Antibody substitutions against a YdhG-like domain-containing protein

The target was a YdhG-like domain-containing protein: MTTVADYVASLQPPLRQLAEQLCALVDDALPEATGALWHGHPTWSLGERPGRRPVCLVKAHTSSVTFGLWRGKEVSDGSGRLRAGSRAMASVKLGDTSDLDHTLFTDWLRQAYSLEAK

The starting antibody Fv, with its heavy (HC) and light (LC) chains each numbered sequentially, was: VH: EVQLVQSGAEVKKPGSSVKVSCKASGGTLYSYRNSWVRQAPGQGLEWMGVILTLIDRTNYAQKFQGRVTITADESTSTAYMELSSLRSEDTAVYYCARHERTSSSRYAIAYWGQGTLVTVSS VL: NFMLTQPHSVSESPGKTVTISCTRSSGFTERSYVQWYQQRPGSAPTTVIYDDSNRPSGVPDRFSGSIDSSSNSASLTISGLKTEDEADYYCQSDEKSRLIYVFGGGTKLTVL

A model of the two together, with the target as the first chain:
């Protein structure tokens, strides 16, 4: 398994469709970043190699997908869906495609990009 | 199998505007981009701009910045291109071109509309 | 921005092989990809190669695409030429981070 597409294809429904749509959304929202596998899951980074200046990640678990932002604590989130994690990270846990919010997640991603691009 | 059908030919006077439509059928709307590409008589293809429909983001070729507006209406599966302050050198066939995500997680034009002739003359 | 340069015209006999070049002024990187389009007279373009070397469904395998990073060029190769291959061919590439797309000037293929 070497690509984001391979990772997504390896998932069982319904998580495959969720990850497909989420990864597509991230690709559109972060044209400046490169999506690649880093530590075994999709990671979008601004640097020359996967994991250098990382912005966000997508990681599938048994029944959910985690959408995480490396600088998520600094992201303005009026929805309250982002959950603070360790250090500067925050994330949201998604069960199916009905949990996607294109406008909200794009706003989060553009903020996260601006923070990392500084 | 996506089909792109564009609005009909138009004849315009210099200084006016034109709005060309491009309706998609036969596919899903998820995860696509729409470009507009024109071709003057006897000339090559010239990219004008793109809309990323998932996030409603546009980008225009510098040559057209300030004169072109690209929009999409997802409820009707229709993209639009409006070009203002028309000149005779804007006489061309205008194509819509739909990008789709590829297996390499990239975007490539997969479908082209039939083209719309816009003639600018006095 | 960058430019894509193609020969104005190429010609070759039926049954032979032709290669159409496309040179990017800033060079090709792993972040840039090349598409190729065929346009017959009076018709809209159609995609014959995407992502450097992939063929859409319905495009014959005698069409192939490649990249040579050392010469900053991409190539469309058509083997077993048929008279129906006579068309204009355009390469296209992008600058992903800026959402910029660029077409080459086009190459007229004549099949004698």
């Amino acid at each position: 398994m070497t690509t984001v597409a391979d990772y997504v294809a390896s998932l069982q429904p319904p998580l495959r469709q969720l990850a497909e749509q989420l990864c597509a959304l991230v690709d559109d929202a972060l044209p400046e970043a490169t999506g690649a596998l880093w530590h075994g899951h999709p990671t979008w980074s601004l640097g020359e190699r996967p994991g250098r200046r990382p912005v966000c990640l997508v990681k599938a678990h048994t029944s959910s997908v985690t959408f995480g932002l490396w600088r998520g604590k600094e992201v303005s989130d009026g929805s309250g869906r982002l959950r603070a994690g360790s250090r500067a990270m925050a994330s949201v846990k998604l069960g199916d495609t009905s949990d996607l919010d294109h406008t909200l997640f794009t706003d989060w991603l553009r903020q996260a990009y601006s923070l990392e691009a500084k | 199998e996506v089909q792109l059908v564009q609005s009909g030919a138009e004849v315009k006077k210099p200084g006016s505007s034109v709005k060309v439509s491009c309706k998609a059928s036969g596919g899903t709307l998820y995860s696509y981009r729409n470009s507009w590409v024109r071709q003057a008589p006897g000339q090559g293809l010239e990219w004008m701009g793109v809309i990323l429909t998932l996030i409603d983001r546009t980008n225009y070729a510098q040559k057209f910045q300030g004169r072109v507006t690209i929009t999409a209406d997802e409820s009707t599966s229709t993209a639009y291109m409006e070009l203002s302050s028309l000149r005779s050198e804007d006489t061309a066939v205008y194509y819509c071109a739909r990008h789709e995500r590829t297996s390499s997680s990239r975007y490539a034009i997969a479908y082209w509309g039939q083209g719309t002739l816009v003639t600018v003359s006095s | 921005n960058f430019m894509l340069t193609q020969p104005h015209s190429v010609s070759e006999s039926p049954g032979k092989t032709v290669t159409i070049s496309c040179t990017r002024s800033s060079g090709f990187t792993e972040r840039s990809y090349v598409q190729w389009y065929q346009q017959r007279p009076g018709s809209a373009p159609t995609t014959v190669i995407y992502d450097d070397s992939n063929r859409p469904s319905g495009v014959p395998d005698r069409f192939s695409g490649s990249i040579d990073s050392s010469s900053n060029s991409a190539s469309l190769t058509i083997s077993g030429l048929k008279t129906e291959d006579e068309a204009d061919y355009y390469c296209q590439s992008d600058e992903k981070s800026r959402l910029i797309y660029v077409f080459g000037g086009g190459t007229k293929l004549t099949v004698l």

Every structure and outcome described here was computed, and none was measured.

The first design combined HC Leu52 to Trp with HC Ser105 to Ala. The leucine, in CDR-H2, had rested against target Asp28, while the serine, in CDR-H3, had grazed target Asp27. The pair was expected to reduce affinity greatly, and the starting antibody remained the running best. No reliable bound arrangement emerged. The bulky tryptophan may have crowded the target helix, but neither substitution could be blamed alone.

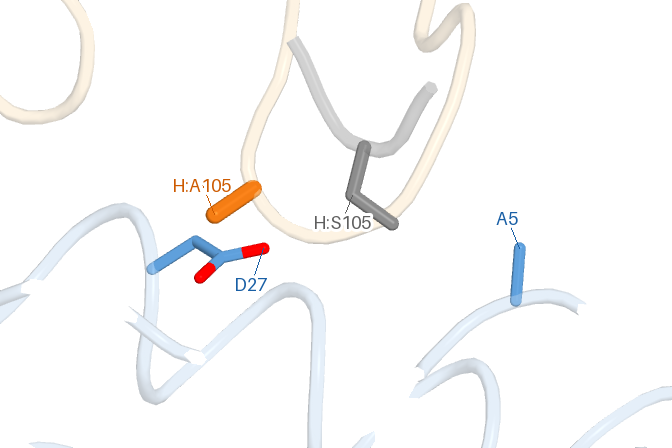
HC Ser105 to Ala is overlaid on the earlier pose near target Ala5 and Asp27, with the old side chain gray, the new one orange and target residues blue. Dashes in these pictures mark polar contacts in a single prediction; some don't hold up in repeat predictions, and the text doesn't count them.

In CDR-H3, HC Arg101 to Met came with HC Tyr107 to Leu. The arginine had touched target Ala24 and formed a salt bridge with Asp27, and the tyrosine had lain against target Asp28 and hydrogen-bonded to it. A large reduction in affinity was expected, so neither was kept. The complex could not be modelled with confidence, plausibly because nonpolar side chains offered the aspartates no polar partners.

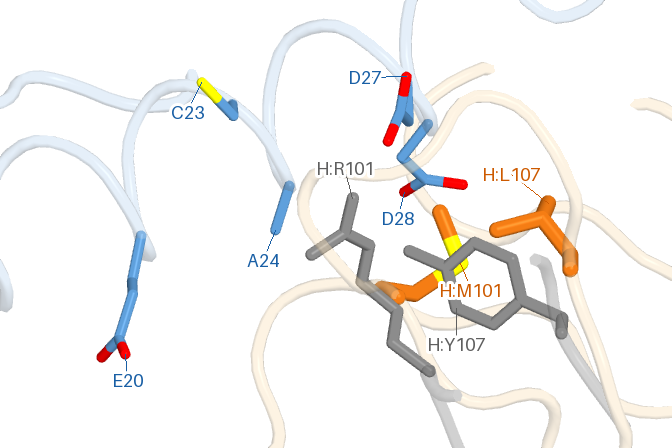
HC Arg101 to Met and HC Tyr107 to Leu appear with target Glu20, Cys23, Ala24, Asp27 and Asp28.

The next design paired HC Tyr30 to Gly in CDR-H1 with LC Ser32 to Asn in CDR-L1. The tyrosine had leaned on target Gln21 and hydrogen-bonded to its backbone, whereas the serine had no stable contact. Affinity was expected to stay about the same, and the running best stood. Neither new residue engaged the target steadily, suggesting that the tyrosine's contacts had contributed little.

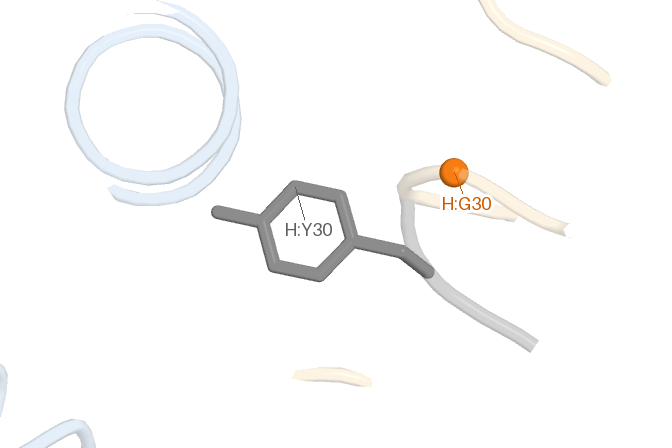
HC Tyr30 to Gly is shown with the old binder overlaid on the new pose and no target residue near enough to draw.

HC Tyr107 to Asn altered only the ring that had packed and hydrogen-bonded against target Asp28. It was expected to reduce affinity and was dropped. Asparagine made no lasting contact, and LC Lys96 lost its hydrogen bond to the backbone of target Pro31. Although polar, asparagine was probably too short to replace the tyrosine.

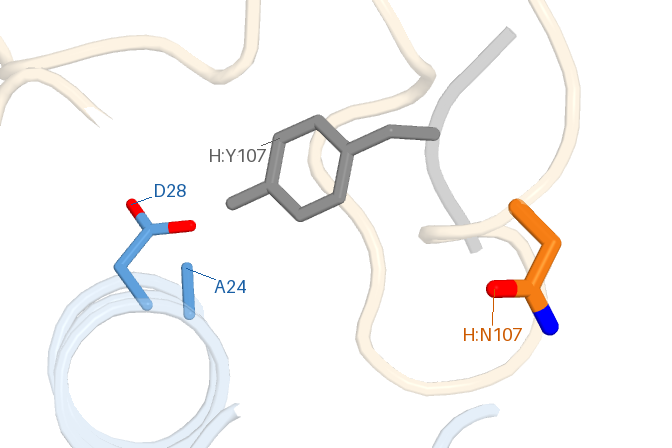
HC Tyr107 to Asn is shown beside target Ala24 and Asp28.

HC Ser31 to Pro changed a CDR-H1 residue that had only brushed target Ala24. This substitution was expected to enhance affinity, and the design became the running best. Proline had no steady contact at this stage, and HC Tyr30 stopped packing against target Gln21. The contacts did not explain the gain, though proline's restricted backbone may have steadied the loop.

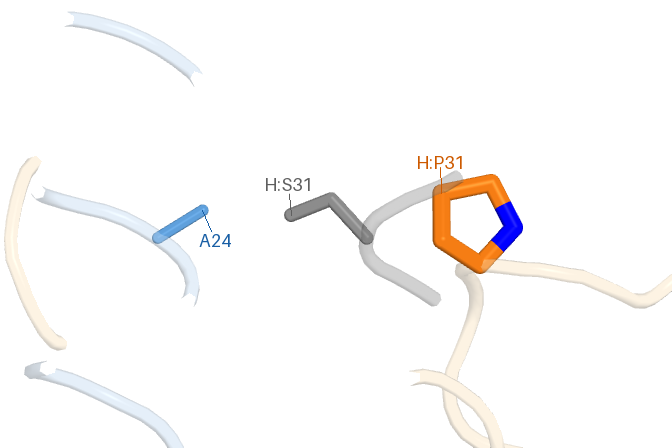
HC Ser31 to Pro appears near target Ala24.

In CDR-L3, LC Ser97 to Thr added a methyl group to a residue lying against target Glu32. The change was expected to reduce affinity sharply, so serine stayed. Threonine still touched Glu32, but neighbouring LC Lys96 lost its hydrogen bond to the backbone of target Pro31. Branching close to the backbone may have distorted the loop.

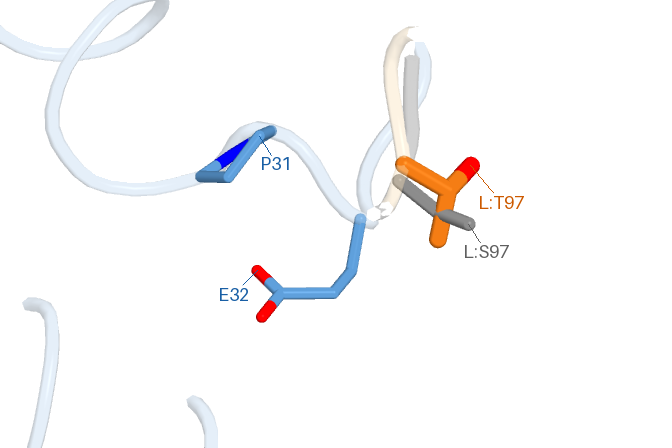
LC Ser97 to Thr is drawn with target Pro31 and Glu32.

HC Ser103 to Gly removed a CDR-H3 side chain with no consistent target contact. Enhanced affinity was expected, and glycine joined HC Pro31 in the running best. Its backbone hydrogen-bonded to that of target Ala5. Further hydrogen bonds linked HC Ser104 to the backbone of target Val4, HC Arg101 to the backbone of target Cys23, and the HC Leu54 backbone to target His102. In exchange, HC Arg101 left target Ala24, and hydrogen bonds from the HC Ser105 backbone to target Asp27 and from HC Tyr107 to target Asp28 disappeared. Glycine's flexibility probably let the loop settle against the target's N-terminal stretch.

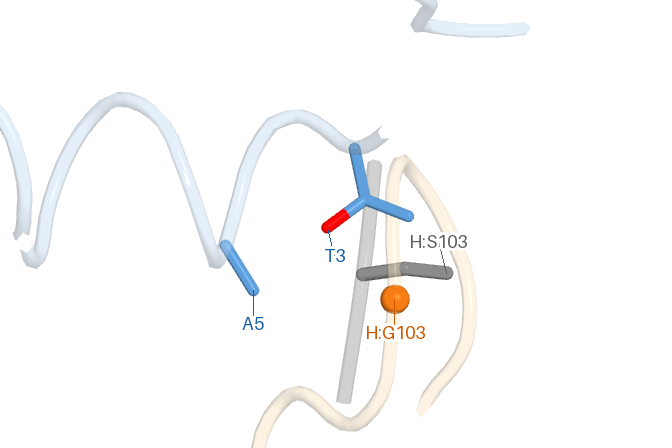
HC Ser103 to Gly appears with target Thr3 and Ala5, the old binder overlaid on the new pose.

LC Tyr33 to Ser in CDR-L1 accompanied LC Leu99 to Ile in CDR-L3. The tyrosine had lacked a steady contact, and the leucine had sat against target Pro31. Together they were expected to enhance affinity, and both were carried forward. Isoleucine kept the Pro31 contact, serine made no stable one, and LC Arg31 gained a hydrogen bond to the backbone of target Pro31. The light chain may have fitted this target loop more closely, though the credit could not be divided.

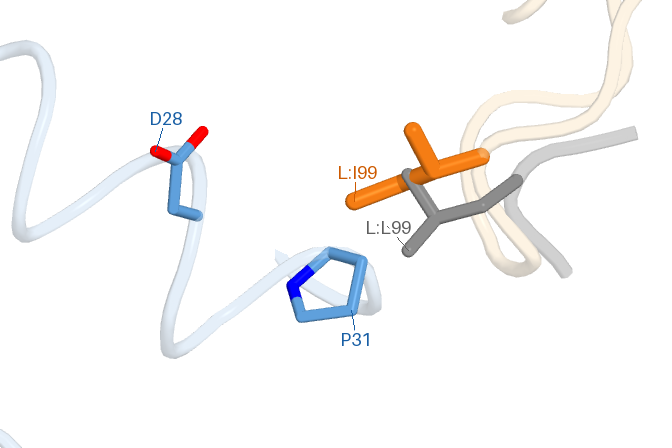
LC Leu99 to Ile is shown with target Asp28 and Pro31.

HC Tyr32 to Arg replaced a CDR-H1 ring that had skimmed target Glu20. Little change in affinity was expected, and the running best kept its tyrosine. Arginine packed against Glu20 and formed a salt bridge with it, but HC Tyr30 lost a hydrogen bond to target His102, HC Leu54 left that histidine, and HC Pro31 lost a contact it had by then made with target Gln21. These losses may have offset the new charge pair.

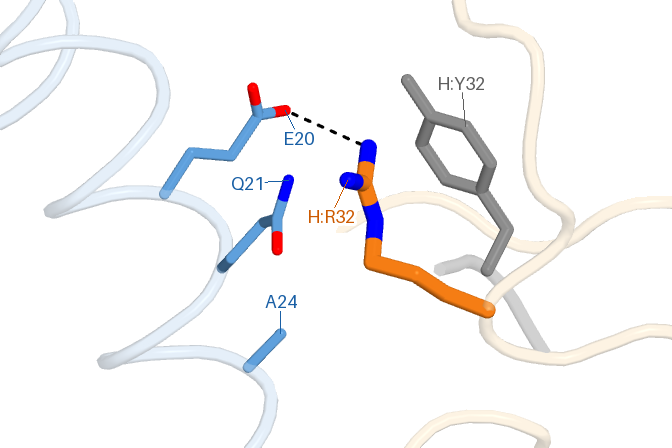
HC Tyr32 to Arg appears alongside target Glu20, Gln21 and Ala24.

HC Leu52 to Val shortened a side chain resting on target Asp28. This design was expected to reduce affinity and was set aside. Valine still touched Asp28, as HC Leu54 now did, and HC Ile55 gained contacts with target Ala29 and Thr106. However, HC Tyr30, Pro31 and Arg101 lost their packing against target His102, Gln21 and Ala5, respectively. The smaller residue perhaps drew CDR-H2 inward at the other loops' expense.

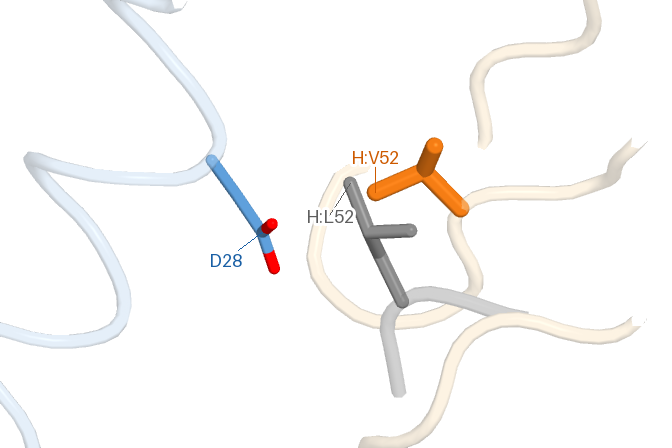
HC Leu52 to Val is drawn next to target Asp28.

HC Ser105 to Leu replaced a residue that now hydrogen-bonded to target Asp27 and the backbone of target Gly35. A steep reduction in affinity was expected, leaving the running best unchanged. Leucine merely pressed against Asp27. HC Arg101 shifted from target Ala5 back to Ala24, HC Tyr107 regained its bond to target Asp28, and CDR-H1 lost packing. The site appeared to need a small polar group.

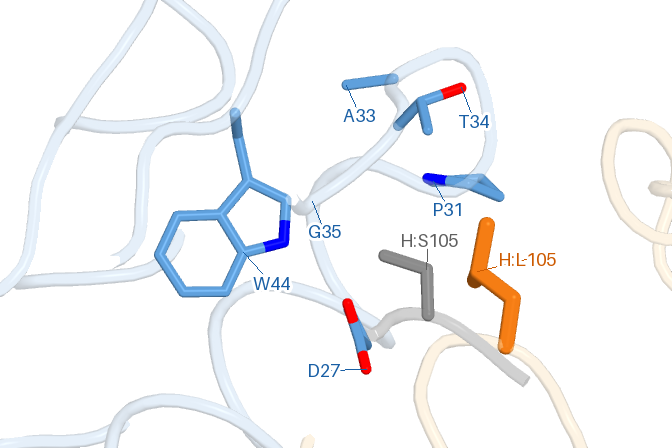
HC Ser105 to Leu is shown among target Asp27, Pro31, Ala33, Thr34, Gly35 and Trp44.

Another design joined HC Arg101 to Lys with LC Ser97 to Gly. Besides its salt bridge to target Asp27, the arginine had packed against target Ala5 and Cys23 and hydrogen-bonded to the latter's backbone. The serine had by then only grazed target Pro31 and Glu32. The combination was expected to reduce affinity greatly and was discarded. Lysine retained just the salt bridge, glycine stayed in glancing contact, and HC Gly103 lost its backbone bond to target Ala5. Charge alone may not have replaced arginine's broad guanidinium group, although the LC substitution could also have contributed.

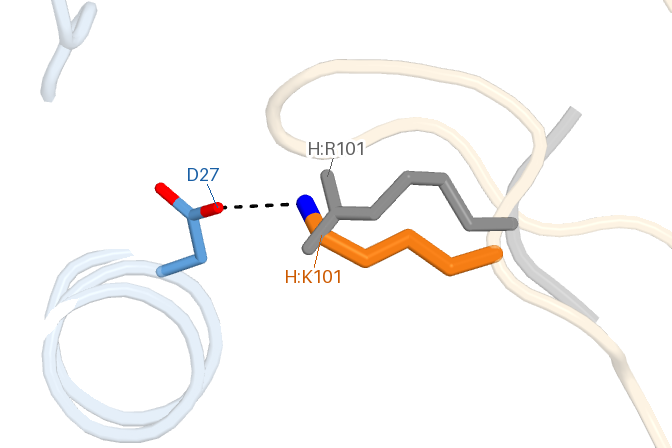
HC Arg101 to Lys appears with target Asp27, the old binder overlaid on the new pose.

LC Arg31 to His changed a CDR-L1 residue hydrogen-bonded to target Thr34 and the backbone of target Pro31. It was expected to leave affinity roughly unchanged, and arginine stayed. Histidine kept only the Thr34 bond, which suggested that neither the backbone bond nor a full positive charge was essential here.

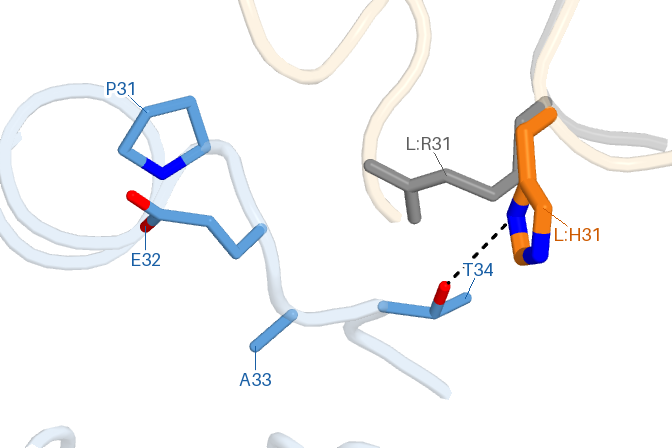
LC Arg31 to His is drawn with target Pro31, Glu32, Ala33 and Thr34.

HC Leu54 to Asp put a charge where the CDR-H2 leucine had nestled against target Ala24, Leu25 and His102. The expected reduction in affinity was large, and leucine was retained. Aspartate abandoned those contacts and lay against target Asp28, while HC Arg57 came close to target Arg110. Lost hydrophobic packing and repulsion between like charges were the likely causes.

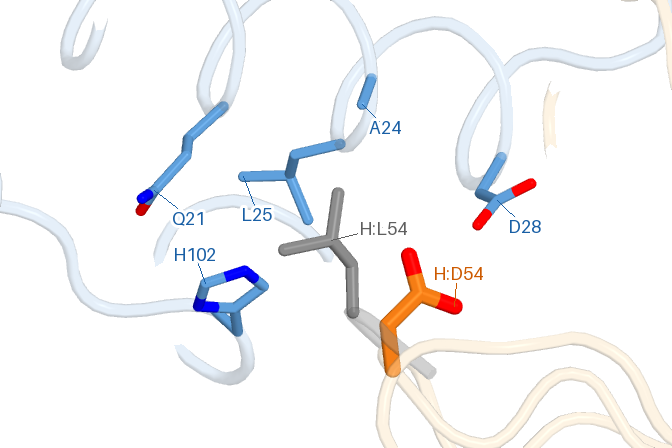
HC Leu54 to Asp appears among target Gln21, Ala24, Leu25, Asp28 and His102.

HC Leu54 to Phe was then combined with HC Ile55 to Glu. The leucine had covered that same patch, and the isoleucine had touched target Asp28. This pair was expected to reduce affinity severely and was not adopted. No trustworthy pose was obtained. An oversized ring, a carboxylate near Asp28, or both could have been responsible.

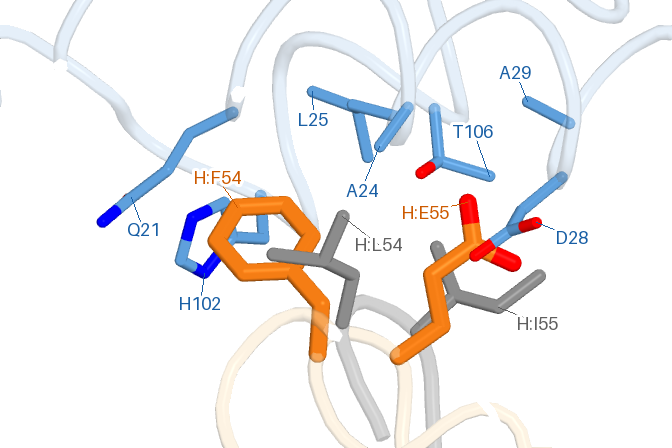
HC Leu54 to Phe and HC Ile55 to Glu are overlaid on the earlier pose near target Ala24, Leu25, Asp28, His102 and Thr106.

HC Leu52 to Phe exchanged the leucine against target Asp28 for an aromatic residue. Reduced affinity was expected, so the running best held. Phenylalanine kept that contact, and HC Arg57 reached target Pro31 and the Asp28 backbone but also approached the like-charged target Arg110. HC Arg101 lost its packing against target Ala5 and its bond to the Cys23 backbone. Since valine had also fared worse, leucine's size and shape probably positioned the surrounding loops best.

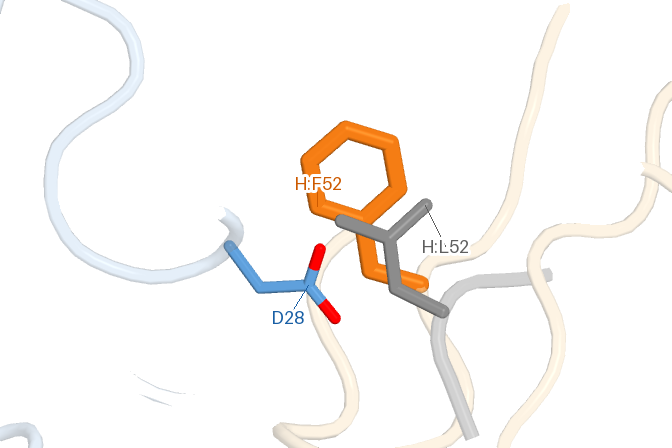
HC Leu52 to Phe is shown beside target Asp28.

The best design overall carried HC Ser31 to Pro, HC Ser103 to Gly, LC Tyr33 to Ser and LC Leu99 to Ile. Together these were expected to enhance affinity greatly over the start, and the interface was modelled with confidence.

Its sequence was: VH: EVQLVQSGAEVKKPGSSVKVSCKASGGTLYPYRNSWVRQAPGQGLEWMGVILTLIDRTNYAQKFQGRVTITADESTSTAYMELSSLRSEDTAVYYCARHERTGSSRYAIAYWGQGTLVTVSS VL: NFMLTQPHSVSESPGKTVTISCTRSSGFTERSSVQWYQQRPGSAPTTVIYDDSNRPSGVPDRFSGSIDSSSNSASLTISGLKTEDEADYYCQSDEKSRIIYVFGGGTKLTVL

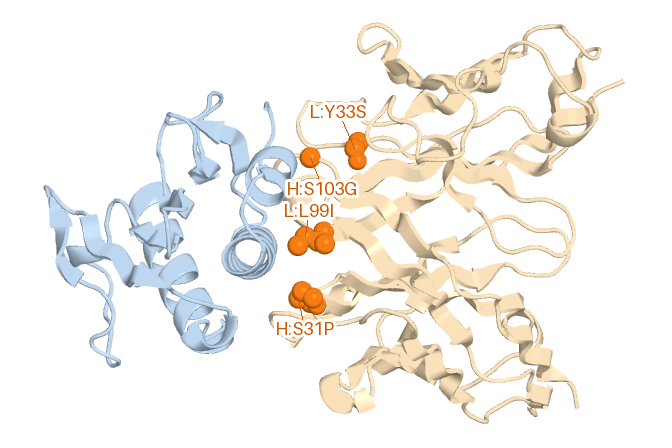
The whole final complex is shown with the target pale blue, the binder pale orange and side chains differing from the start as orange spheres.

The predictions favored a binder that surrounded target Asp27 and Asp28 with positive charges and hydrogen-bond donors. HC Arg101, the small HC Ser105 and the long-reaching HC Tyr107 served Asp27, while HC Arg33 paired with Asp28. Medium-sized aliphatic residues suited CDR-H2, with HC Leu52 and Ile55 against target Asp28 and HC Leu54 over target Ala24, Leu25 and His102. Loop shape also seemed to matter, favoring proline at HC 31 and glycine at HC 103, which together with HC Ser104 engaged target Val4 and Ala5. LC Arg31, Lys96 and Ile99 held the target loop from Pro31 to Thr34, with histidine tolerated at LC 31.

The predictions disfavored an acidic residue at HC 54, a smaller or aromatic one at HC 52, a bulky hydrophobe at HC 105, a shorter side chain at HC 107 and threonine at LC 97. Designs replacing HC Arg101 also fared poorly, though always alongside another substitution. Even an added salt bridge at the edge of the site brought no predicted gain when established contacts were lost with it.